User: The site on FlgN from Flavonifractor plautii is a helical surface where greasy side chains lie among charged and polar ones. How can a binder cover the former without stranding the latter away from water? Here are the target and a 68-residue minibinder.

Target: MEYSDYLALLSELCQLFDQISHVEQQKIDAVQGHALDELNEAMKREQALTLALRGCEQKRETLLTGLGLTGISLRDMPSHCPPEYRAETSRMVEQVLKGYAVLQAAQGSARTLTELELRRVDGELARRGVEPDAESHYQASPARPTGMKTDFRA

Starting binder: DEEEEAFEAAEEEVEELEEELEEEGGDSLNFSLIIATLDLNMFYVAKLLGKKAPDKGDYWKKQLIKMV

Backbone model:
């Protein structure tokens, strides 16, 4: 196994981070748009990408062991790689760390928005639970609150 | 129950890994934290789906329990 195989792995990792960040944005858009089918499709894609990321981590551990670089951090890799690969390693490490930061931000945004939507839905369900046994004419609003896609019809 | 235990375990794992990252200065690449956060976020979405589309919610809760 060659050091260039590790560089190929770093490129794969950048692609995975970008794909996962995109899916996190798709989840955000689906939650905001109340698009349950799109949310379900984004979940399928995220599950597949999570498995791919686990595989990538395992491949990384195997490559580092075979290259005798176990325990060397990503940031320190340019100092320990073959000298002819130093510049490329530095560029790839920078790209990976940039993608990591973007991914962390996307994960945080998706979690916050999903938690907020959960609170809105729970609040709507609680309000519906305390609404009176109103006649069919009682409609608090024509609005379509989250979690109520159909109008009440008598 | 099994799904609530899995959700609580996912929350605790993310908290433990976030504490670990803070001790290391917060800038280290951490695959375990990325994966744990993805799993936790999928549990949150599964909860949301369960309130809006119970069949989809049930499906994902079972999938996520298998992954843990």
């Amino acid at each position: 196994m060659e050091y260039s195989d590790y560089l190929a792995l770093l490129s794969e990792l950048c692609q995975l981070f970008d794909q996962i960040s995109h899916v996190e944005q798709q989840k955000i858009d689906a939650v905001q748009g109340h698009a349950l089918d799109e949310l379900n499709e984004a979940m399928k894609r995220e599950q597949a990408l999570t498995l791919a990321l686990r595989g990538c981590e395992q491949k990384r551990e195997t490559l580092l062991t075979g290259l005798g670089l176990t325990g060397i951090s990503l940031r320190d890799m340019p100092s320990h790689c073959p000298p002819e690969y130093r510049a490329e390693t530095s560029r790839m490490v920078e790209q990976v760390l940039k993608g990591y930061a973007v991914l962390q931000a996307a994960q945080g945004s998706a979690r916050t928005l999903t938690e907020l939507e959960l609170r809105r839905v729970d609040g709507e369900l609680a309000r519906r639970g305390v609404e009176p046994d109103a006649e069919s004419h009682y409609q608090a609003s024509p609005a379509r609150p989250t979690g109520m896609k159909t109008d009440f019809r008598a | 129950d099994e799904e609530e235990e899995a959700f609580e375990a996912a929350e605790e794992e993310v908290e433990e890994l976030e504490e670990e990252l803070e001790e290391e200065g917060g800038d280290s690449l951490n695959f375990s934290l990325i994966i744990a956060t993805l799993d936790l976020n999928m549990f949150y979405v599964a909860k949301l789906l369960g309130k809006k589309a119970p069949d989809k919610g049930d499906y994902w809760k079972k999938q996520l329990i298998k992954m843990v």

Expert: We can compare each round of substitutions with the incumbent, the best design so far. All structures and outcomes here are computed predictions, not measurements.

User: Categorise V14I/I34M/L49F/A53I: affinity-enhancing, affinity-reducing or affinity-neutral.

Expert: Affinity-reducing, as predicted, so the starting design stays. Binder M34 keeps isoleucine's contacts, I14 still grazes target R111, and F49 and I53 add packing against target L36. However, binder S28 loses its backbone hydrogen bond to target Y100, and binder K56 its salt bridge to target D37. The added bulk may disturb neighbouring contacts.

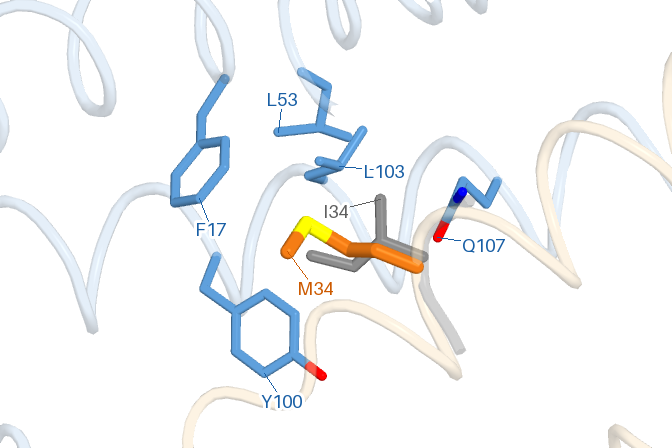
I34M beside target F17, L53, Y100 and Q107, with the old side chain gray, the new one orange and target residues blue. Only one of the repeated predictions is pictured each time, with dashes for its possible hydrogen bonds; the description keeps to bonds found in a majority of the models.

User: Can the L21F/S28P/L48F/K56F variant out-bind the incumbent?

Expert: No, it is predicted to tie and is not kept. Binder F48 reaches target H34, L39 and V121, and binder P28 rests against target R75 and L97. Salt bridges to target D37 and E117 disappear, perhaps cancelling the extra packing.

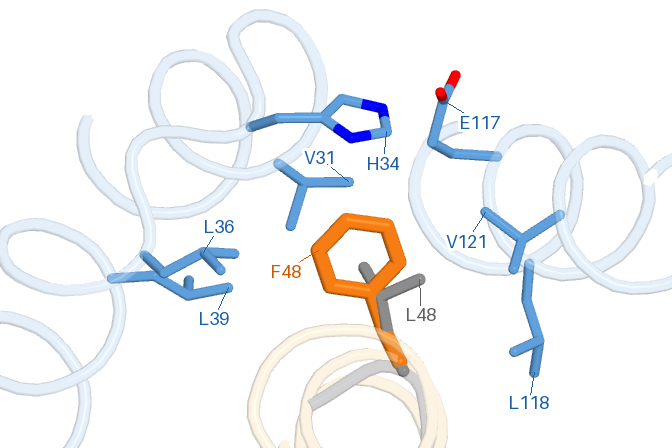
L48F among target V31, H34, L39, E117 and V121.

User: How does L38M/N41K/K47E/K51Q change affinity?

Expert: It probably lowers it greatly, and no reliable pose is predicted. In the incumbent, binder L38 meets target I20, binder N41 lies against target R111, and binder K51 pairs with target D122. Putting lysine beside that arginine and removing the salt bridge could both hurt.

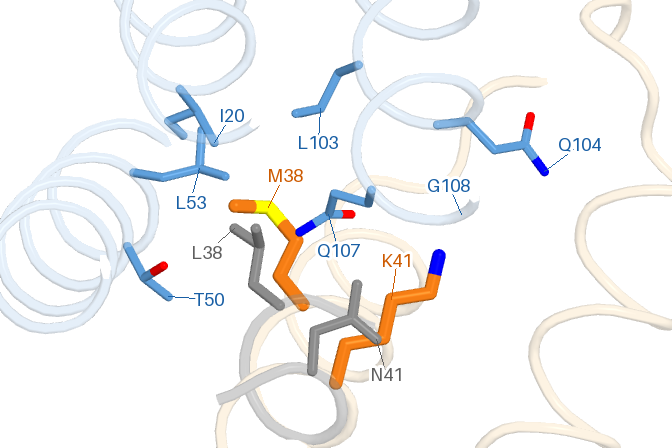
L38M/N41K with target I20, T50, L103 and Q107.

User: Evaluate L29R/I34T/Q63L: better binder, worse binder or equivalent?

Expert: A far worse binder in the model, with a shifted pose. Binder L29 and I34 both cover target F17 and Y100, and their more polar replacements give up that packing. Binder L63 also cannot make glutamine's hydrogen bond to target Q47.

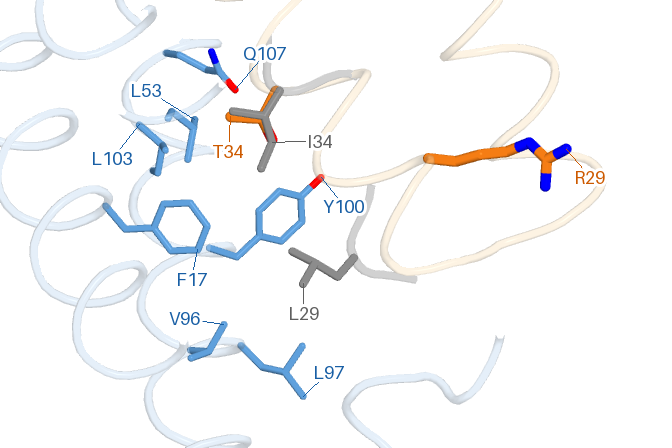
I34T/L29R with target F17, L53, Y100 and Q107.

User: Is F31D/N41D/L48F/Q63T expected to increase affinity?

Expert: No; a large decrease is expected, with no trustworthy pose. Binder F31 normally nestles against target L13, L53, E57 and R60. Aspartate would remove that ring and bring negative charge near the glutamate, a plausible cause, though it is not tested alone.

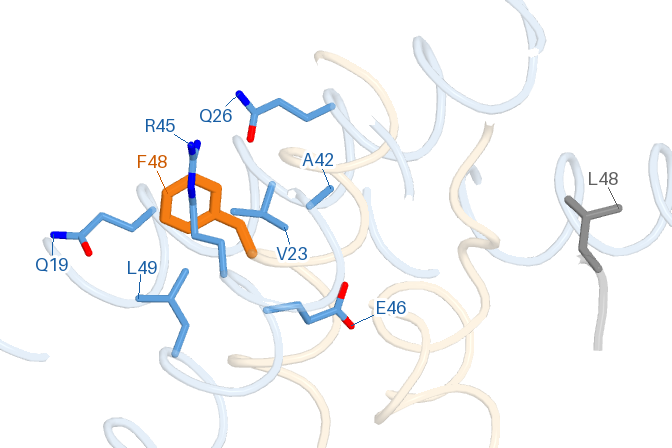
L48F, with the variant laid onto the earlier design's pose, beside target Q19, V23, Q26 and R45.

User: Which category fits N30S/I34A/K52L?

Expert: Affinity-enhancing by prediction, and this becomes the incumbent. Binder L52 trades lysine's salt bridge to target E117 for packing between target L36 and V121, which suits a nonpolar side chain. Binder A34 sheds isoleucine's packing but keeps the backbone hydrogen bond to target Q107, while binder S30 only brushes target Y100. The leucine may supply the gain, but all three substitutions go forward together.

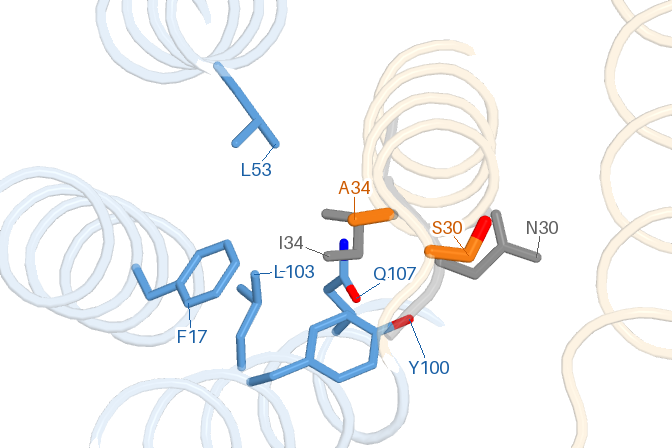
I34A/N30S with target F17, L53, Y100 and Q107.

User: Can L33Y/L38H/K51L/L52R out-bind this new incumbent?

Expert: No, it is predicted to fall far short, and its placement is uncertain. Histidine replaces the binder leucine against target I20, arginine replaces the one between target L36 and V121, and K51L removes the charge that pairs with target D122. Each looks chemically mismatched.

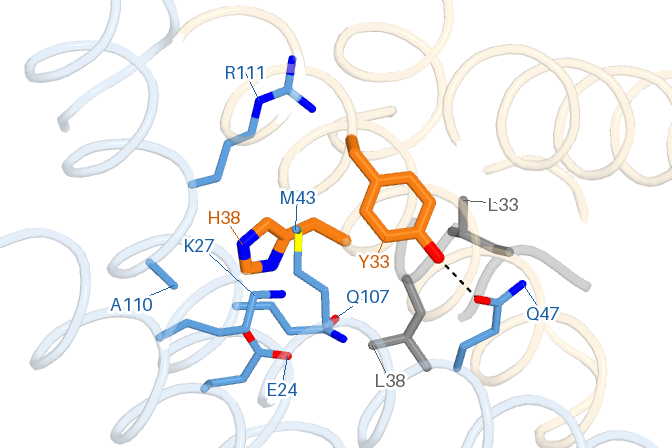
L38H/L33Y with target E24, K27, M43, Q107 and R111.

User: What does S30N/T37V/K47R/K56I do to affinity?

Expert: It probably leaves it unchanged in the model, so the incumbent stands. Binder V37 still meets target Q107, and binder R47 still meets target L118. Binder I56 exchanges the salt bridge to target D37 for contact with target L36, suggesting that this bridge is dispensable.

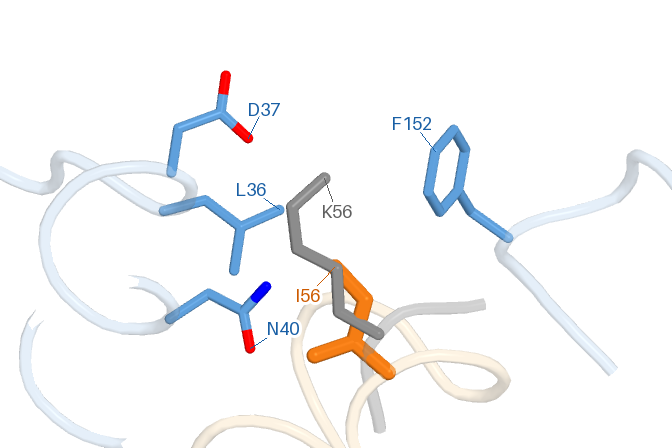
K56I beside target L36, D37, N40 and F152.

User: Is T37G/L38S/Y44R/K56I better, worse or equivalent?

Expert: A much worse binder as computed, without a dependable pose. Glycine and serine strip away binder surface that meets target Q107 and I20, and glycine tends to loosen helices. Y44R also puts positive charge where a ring lies against target R111. K56I appears in the preceding tie, so it is a weaker suspect.

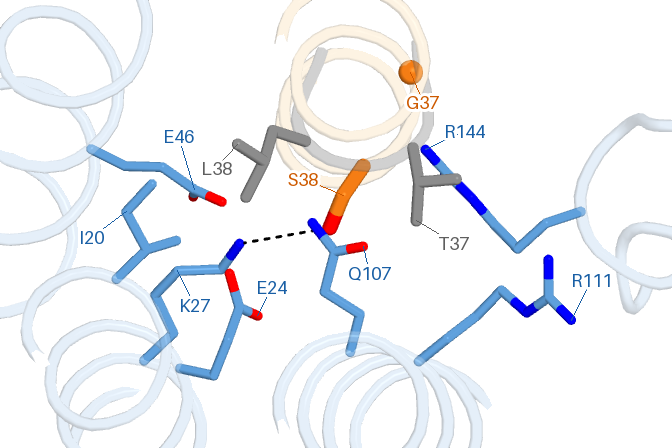
L38S/T37G with target I20, E24, E46, Q107 and R111.

User: Should we expect E18R/L29D/K56R to increase affinity?

Expert: No; no change is expected, and it is not carried forward. Binder D29 gives up leucine's packing on target F17 and Y100 for a salt bridge to target R60, while binder F31 picks up target F17, possibly compensating. Binder R56 keeps the bridge to target D37, but E18R turns attraction to target R111 into a meeting of like charges.

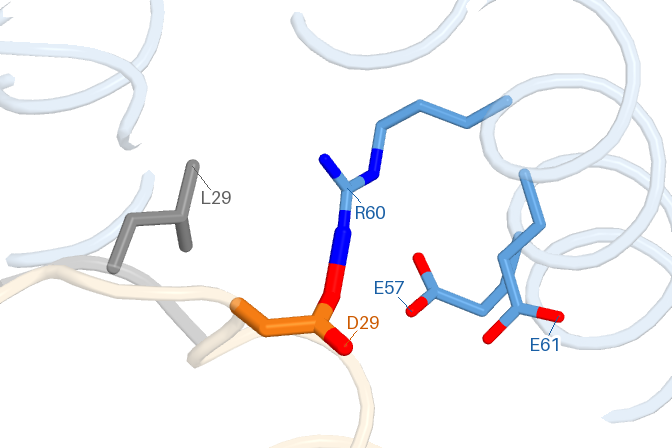
L29D, with the old binder laid onto the new pose, beside target E57, R60 and E61.

User: How would you categorise F31R/D39F/K56E?

Expert: Affinity-reducing in the prediction. Binder R31 pairs with target E57, but sits near the positive target R60 and loses target L53. Binder L29 leaves target F17 and Y100, and the other substitutions remove bridges to target R54 and D37. The new ion pair apparently cannot repay these losses.

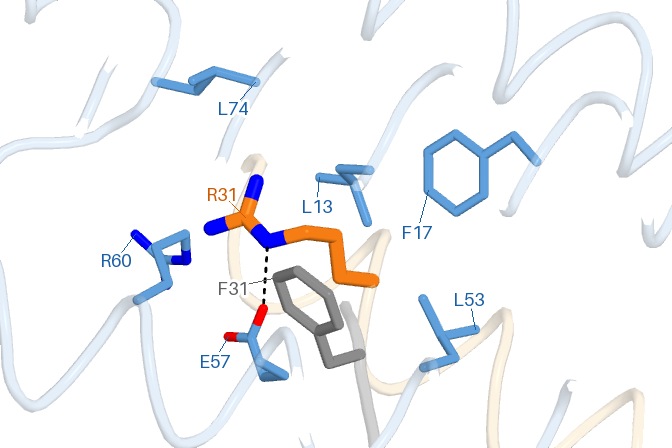
F31R among target L13, L53, E57 and R60.

User: Can M42I/Y44A/A53V out-bind the incumbent?

Expert: No, its modelled binding falls far short. Binder A44 loses tyrosine's packing against target R111 and its hydrogen bond to target E115, and binder I42 no longer reaches target Q47. Thinning the middle of the interface seems to outweigh binder V53's closer contact with target L36.

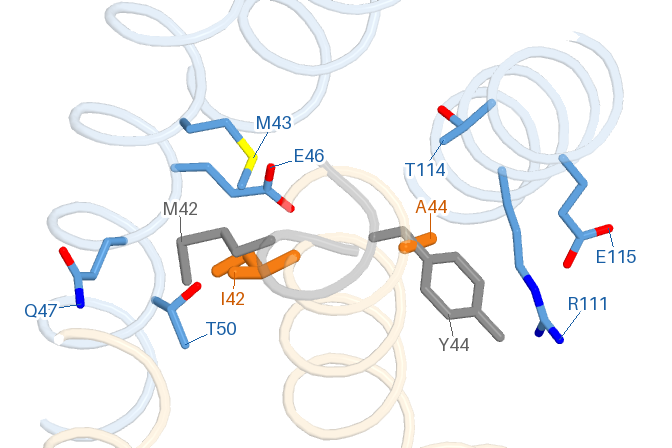
M42I/Y44A with target M43, E46, Q47, R111 and E115.

User: How does A34F/L48Y/W60M change affinity?

Expert: It probably lowers it sharply, by the prediction. Both new rings find packing, but binder M60 keeps only target M43, losing tryptophan's hydrogen bond to target N40 and its contact with target K44 and Q47. Binder L29, F31 and L38 also lose contacts, perhaps because the ring at 34 crowds them.

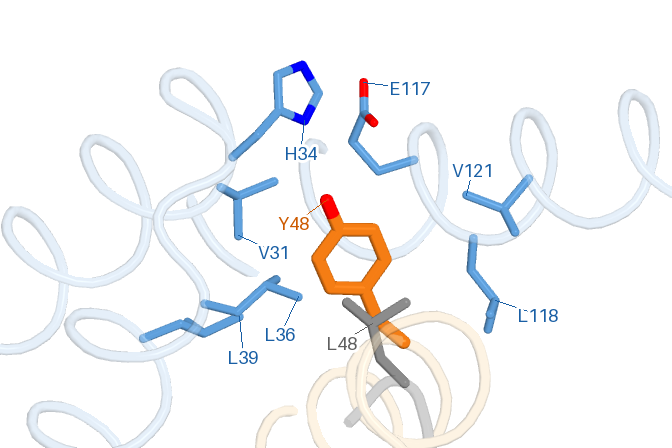
L48Y among target V31, L39, E117 and V121.

User: Evaluate D27N/D39I/N41D/V45T against the incumbent.

Expert: A better binder as modelled, and it becomes the incumbent. Binder D41 forms a salt bridge with target R111 and a hydrogen bond with target Q107, despite the nearby negative target E24. Binder T45 keeps valine's contacts, while N27 and I39 surrender polar links to target R75 and R54. The new bridge is an attractive explanation, but N41D also appears in the much poorer variant containing F31D, so it guarantees nothing alone.

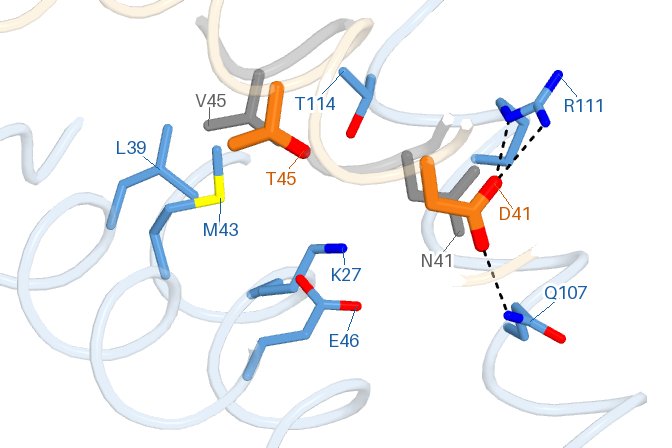
N41D/V45T with target L39, M43, Q107 and R111.

User: Is L29V/I35V/A46N/L52I expected to increase affinity?

Expert: No; no change is expected, and the incumbent remains. Binder V29 leaves target F17 for L74 and L97, binder V35 retains target L53 and R54, and binder I52 retains target L36 and V121. These similar nonpolar side chains seem to do much the same job.

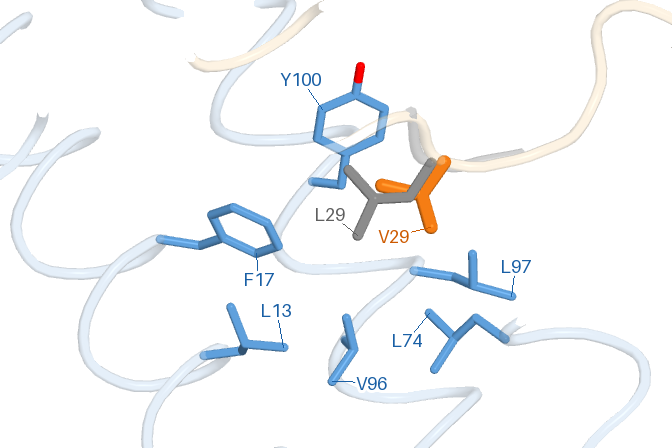
L29V among target F17, L74, L97 and Y100.

User: Categorise G25W/S32N/L48V.

Expert: Predicted to be affinity-reducing. Binder W25 finds no lasting partner, and N32 loses serine's hydrogen bond to target E57. Binder V48 still touches target E117 and L118, though valine is shorter and less comfortable in a helix. Binder D41 also loses its hydrogen bond to target Q107, so the cost may be shared.

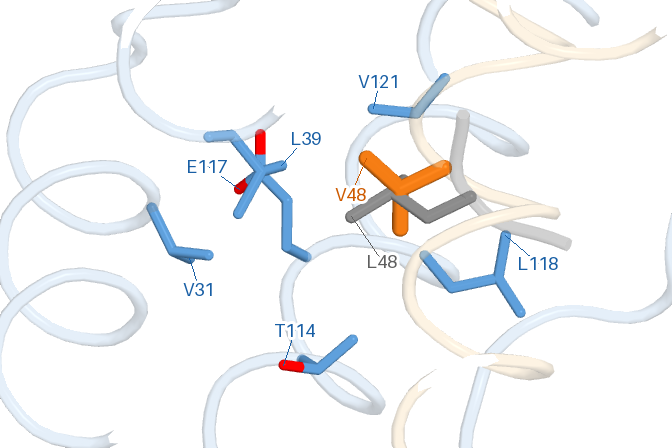
L48V beside target V31, L39, E117 and L118.

User: Can F31H/I35Y/K51R/K56R out-bind the incumbent?

Expert: No, it falls short in the prediction. Both new arginines preserve the salt bridges, to target D122 and D37. Binder H31 and Y35, however, both lose target L53. Uncovering that leucine may cost more than the tyrosine's new hydrogen bond to target R54 returns.

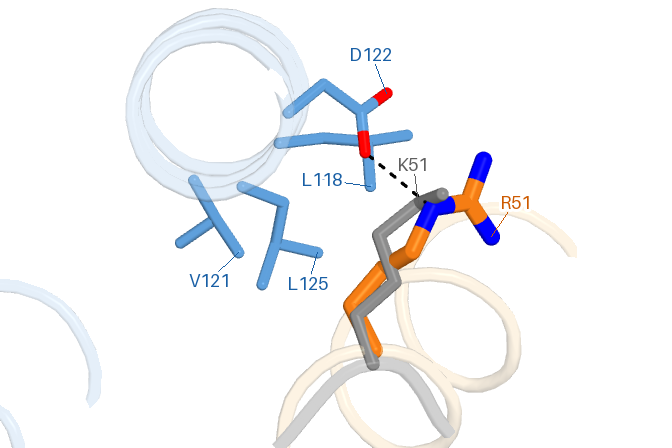
K51R with target L118, V121, D122 and L125.

User: How does F31Y/L48M/L64P affect affinity?

Expert: It probably lowers it greatly, and the model settles on no credible pose. Binder L64 has no stable target contact, but proline there could break the helix carrying binder W60 and Q63. The added hydroxyl at binder 31 may also fit poorly near target L13 and L53. Contacts cannot distinguish these explanations.

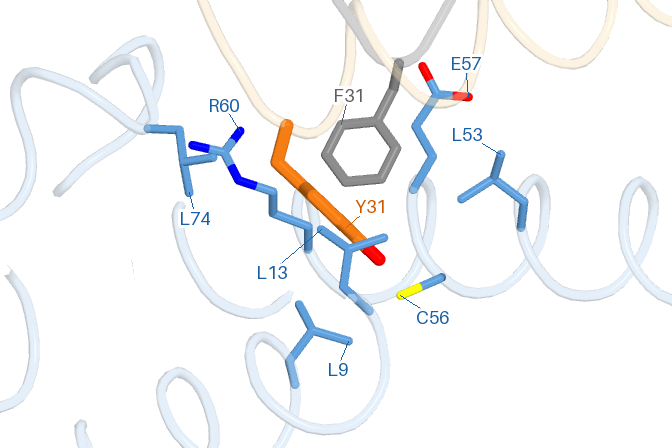
F31Y, with the variant laid onto the earlier design's pose, among target L13, L53, E57 and R60.

User: Which design is best overall, and what does this target want?

Expert: The best carries D27N/N30S/I34A/D39I/N41D/V45T/K52L and is predicted to bind far better than the start, with a confidently modelled interface.

Its sequence: DEEEEAFEAAEEEVEELEEELEEEGGNSLSFSLAIATLILDMFYTAKLLGKLAPDKGDYWKKQLIKMV

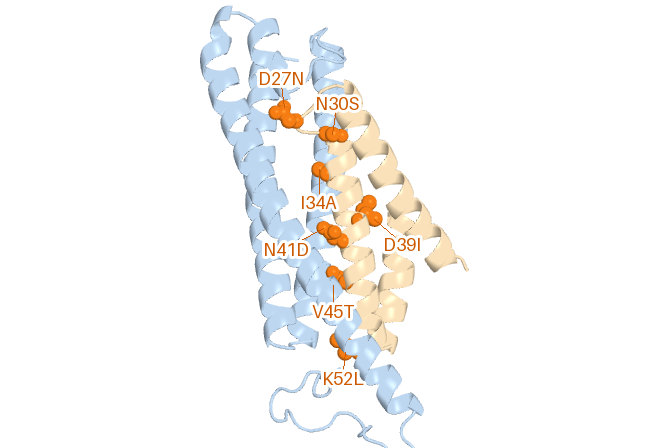
The whole final complex, with the target pale blue, the binder pale orange and side chains that differ from the start as orange spheres.

Because substitutions come in groups, each position's preference is an inference. The predictions favor a binder whose second helix lays nonpolar side chains along the site: F31 against target L13 and L53, an aliphatic residue at 35 against target L53, L38 against target I20, M42 against target M43, L48 against target L118, and leucine or isoleucine at 52 between target L36 and V121. Alanine suffices at binder 34.

They also favor matched partners for the target's polar groups: binder D41 and Y44 around target R111, binder S32 at target E57, binder K51 at target D122, and, from the third helix, binder W60 hydrogen bonding to target N40 while covering target M43. Binder positions 29 and 56 appear more forgiving, and the starting salt bridges from 39 and 52 can be given up.

The predictions argue against replacing binder F31 or L38, particularly with polar or charged residues, against shrinking Y44 or W60, and against proline within a helix. Extra bulk and new contacts offer no dependable gain when existing ones are lost in exchange.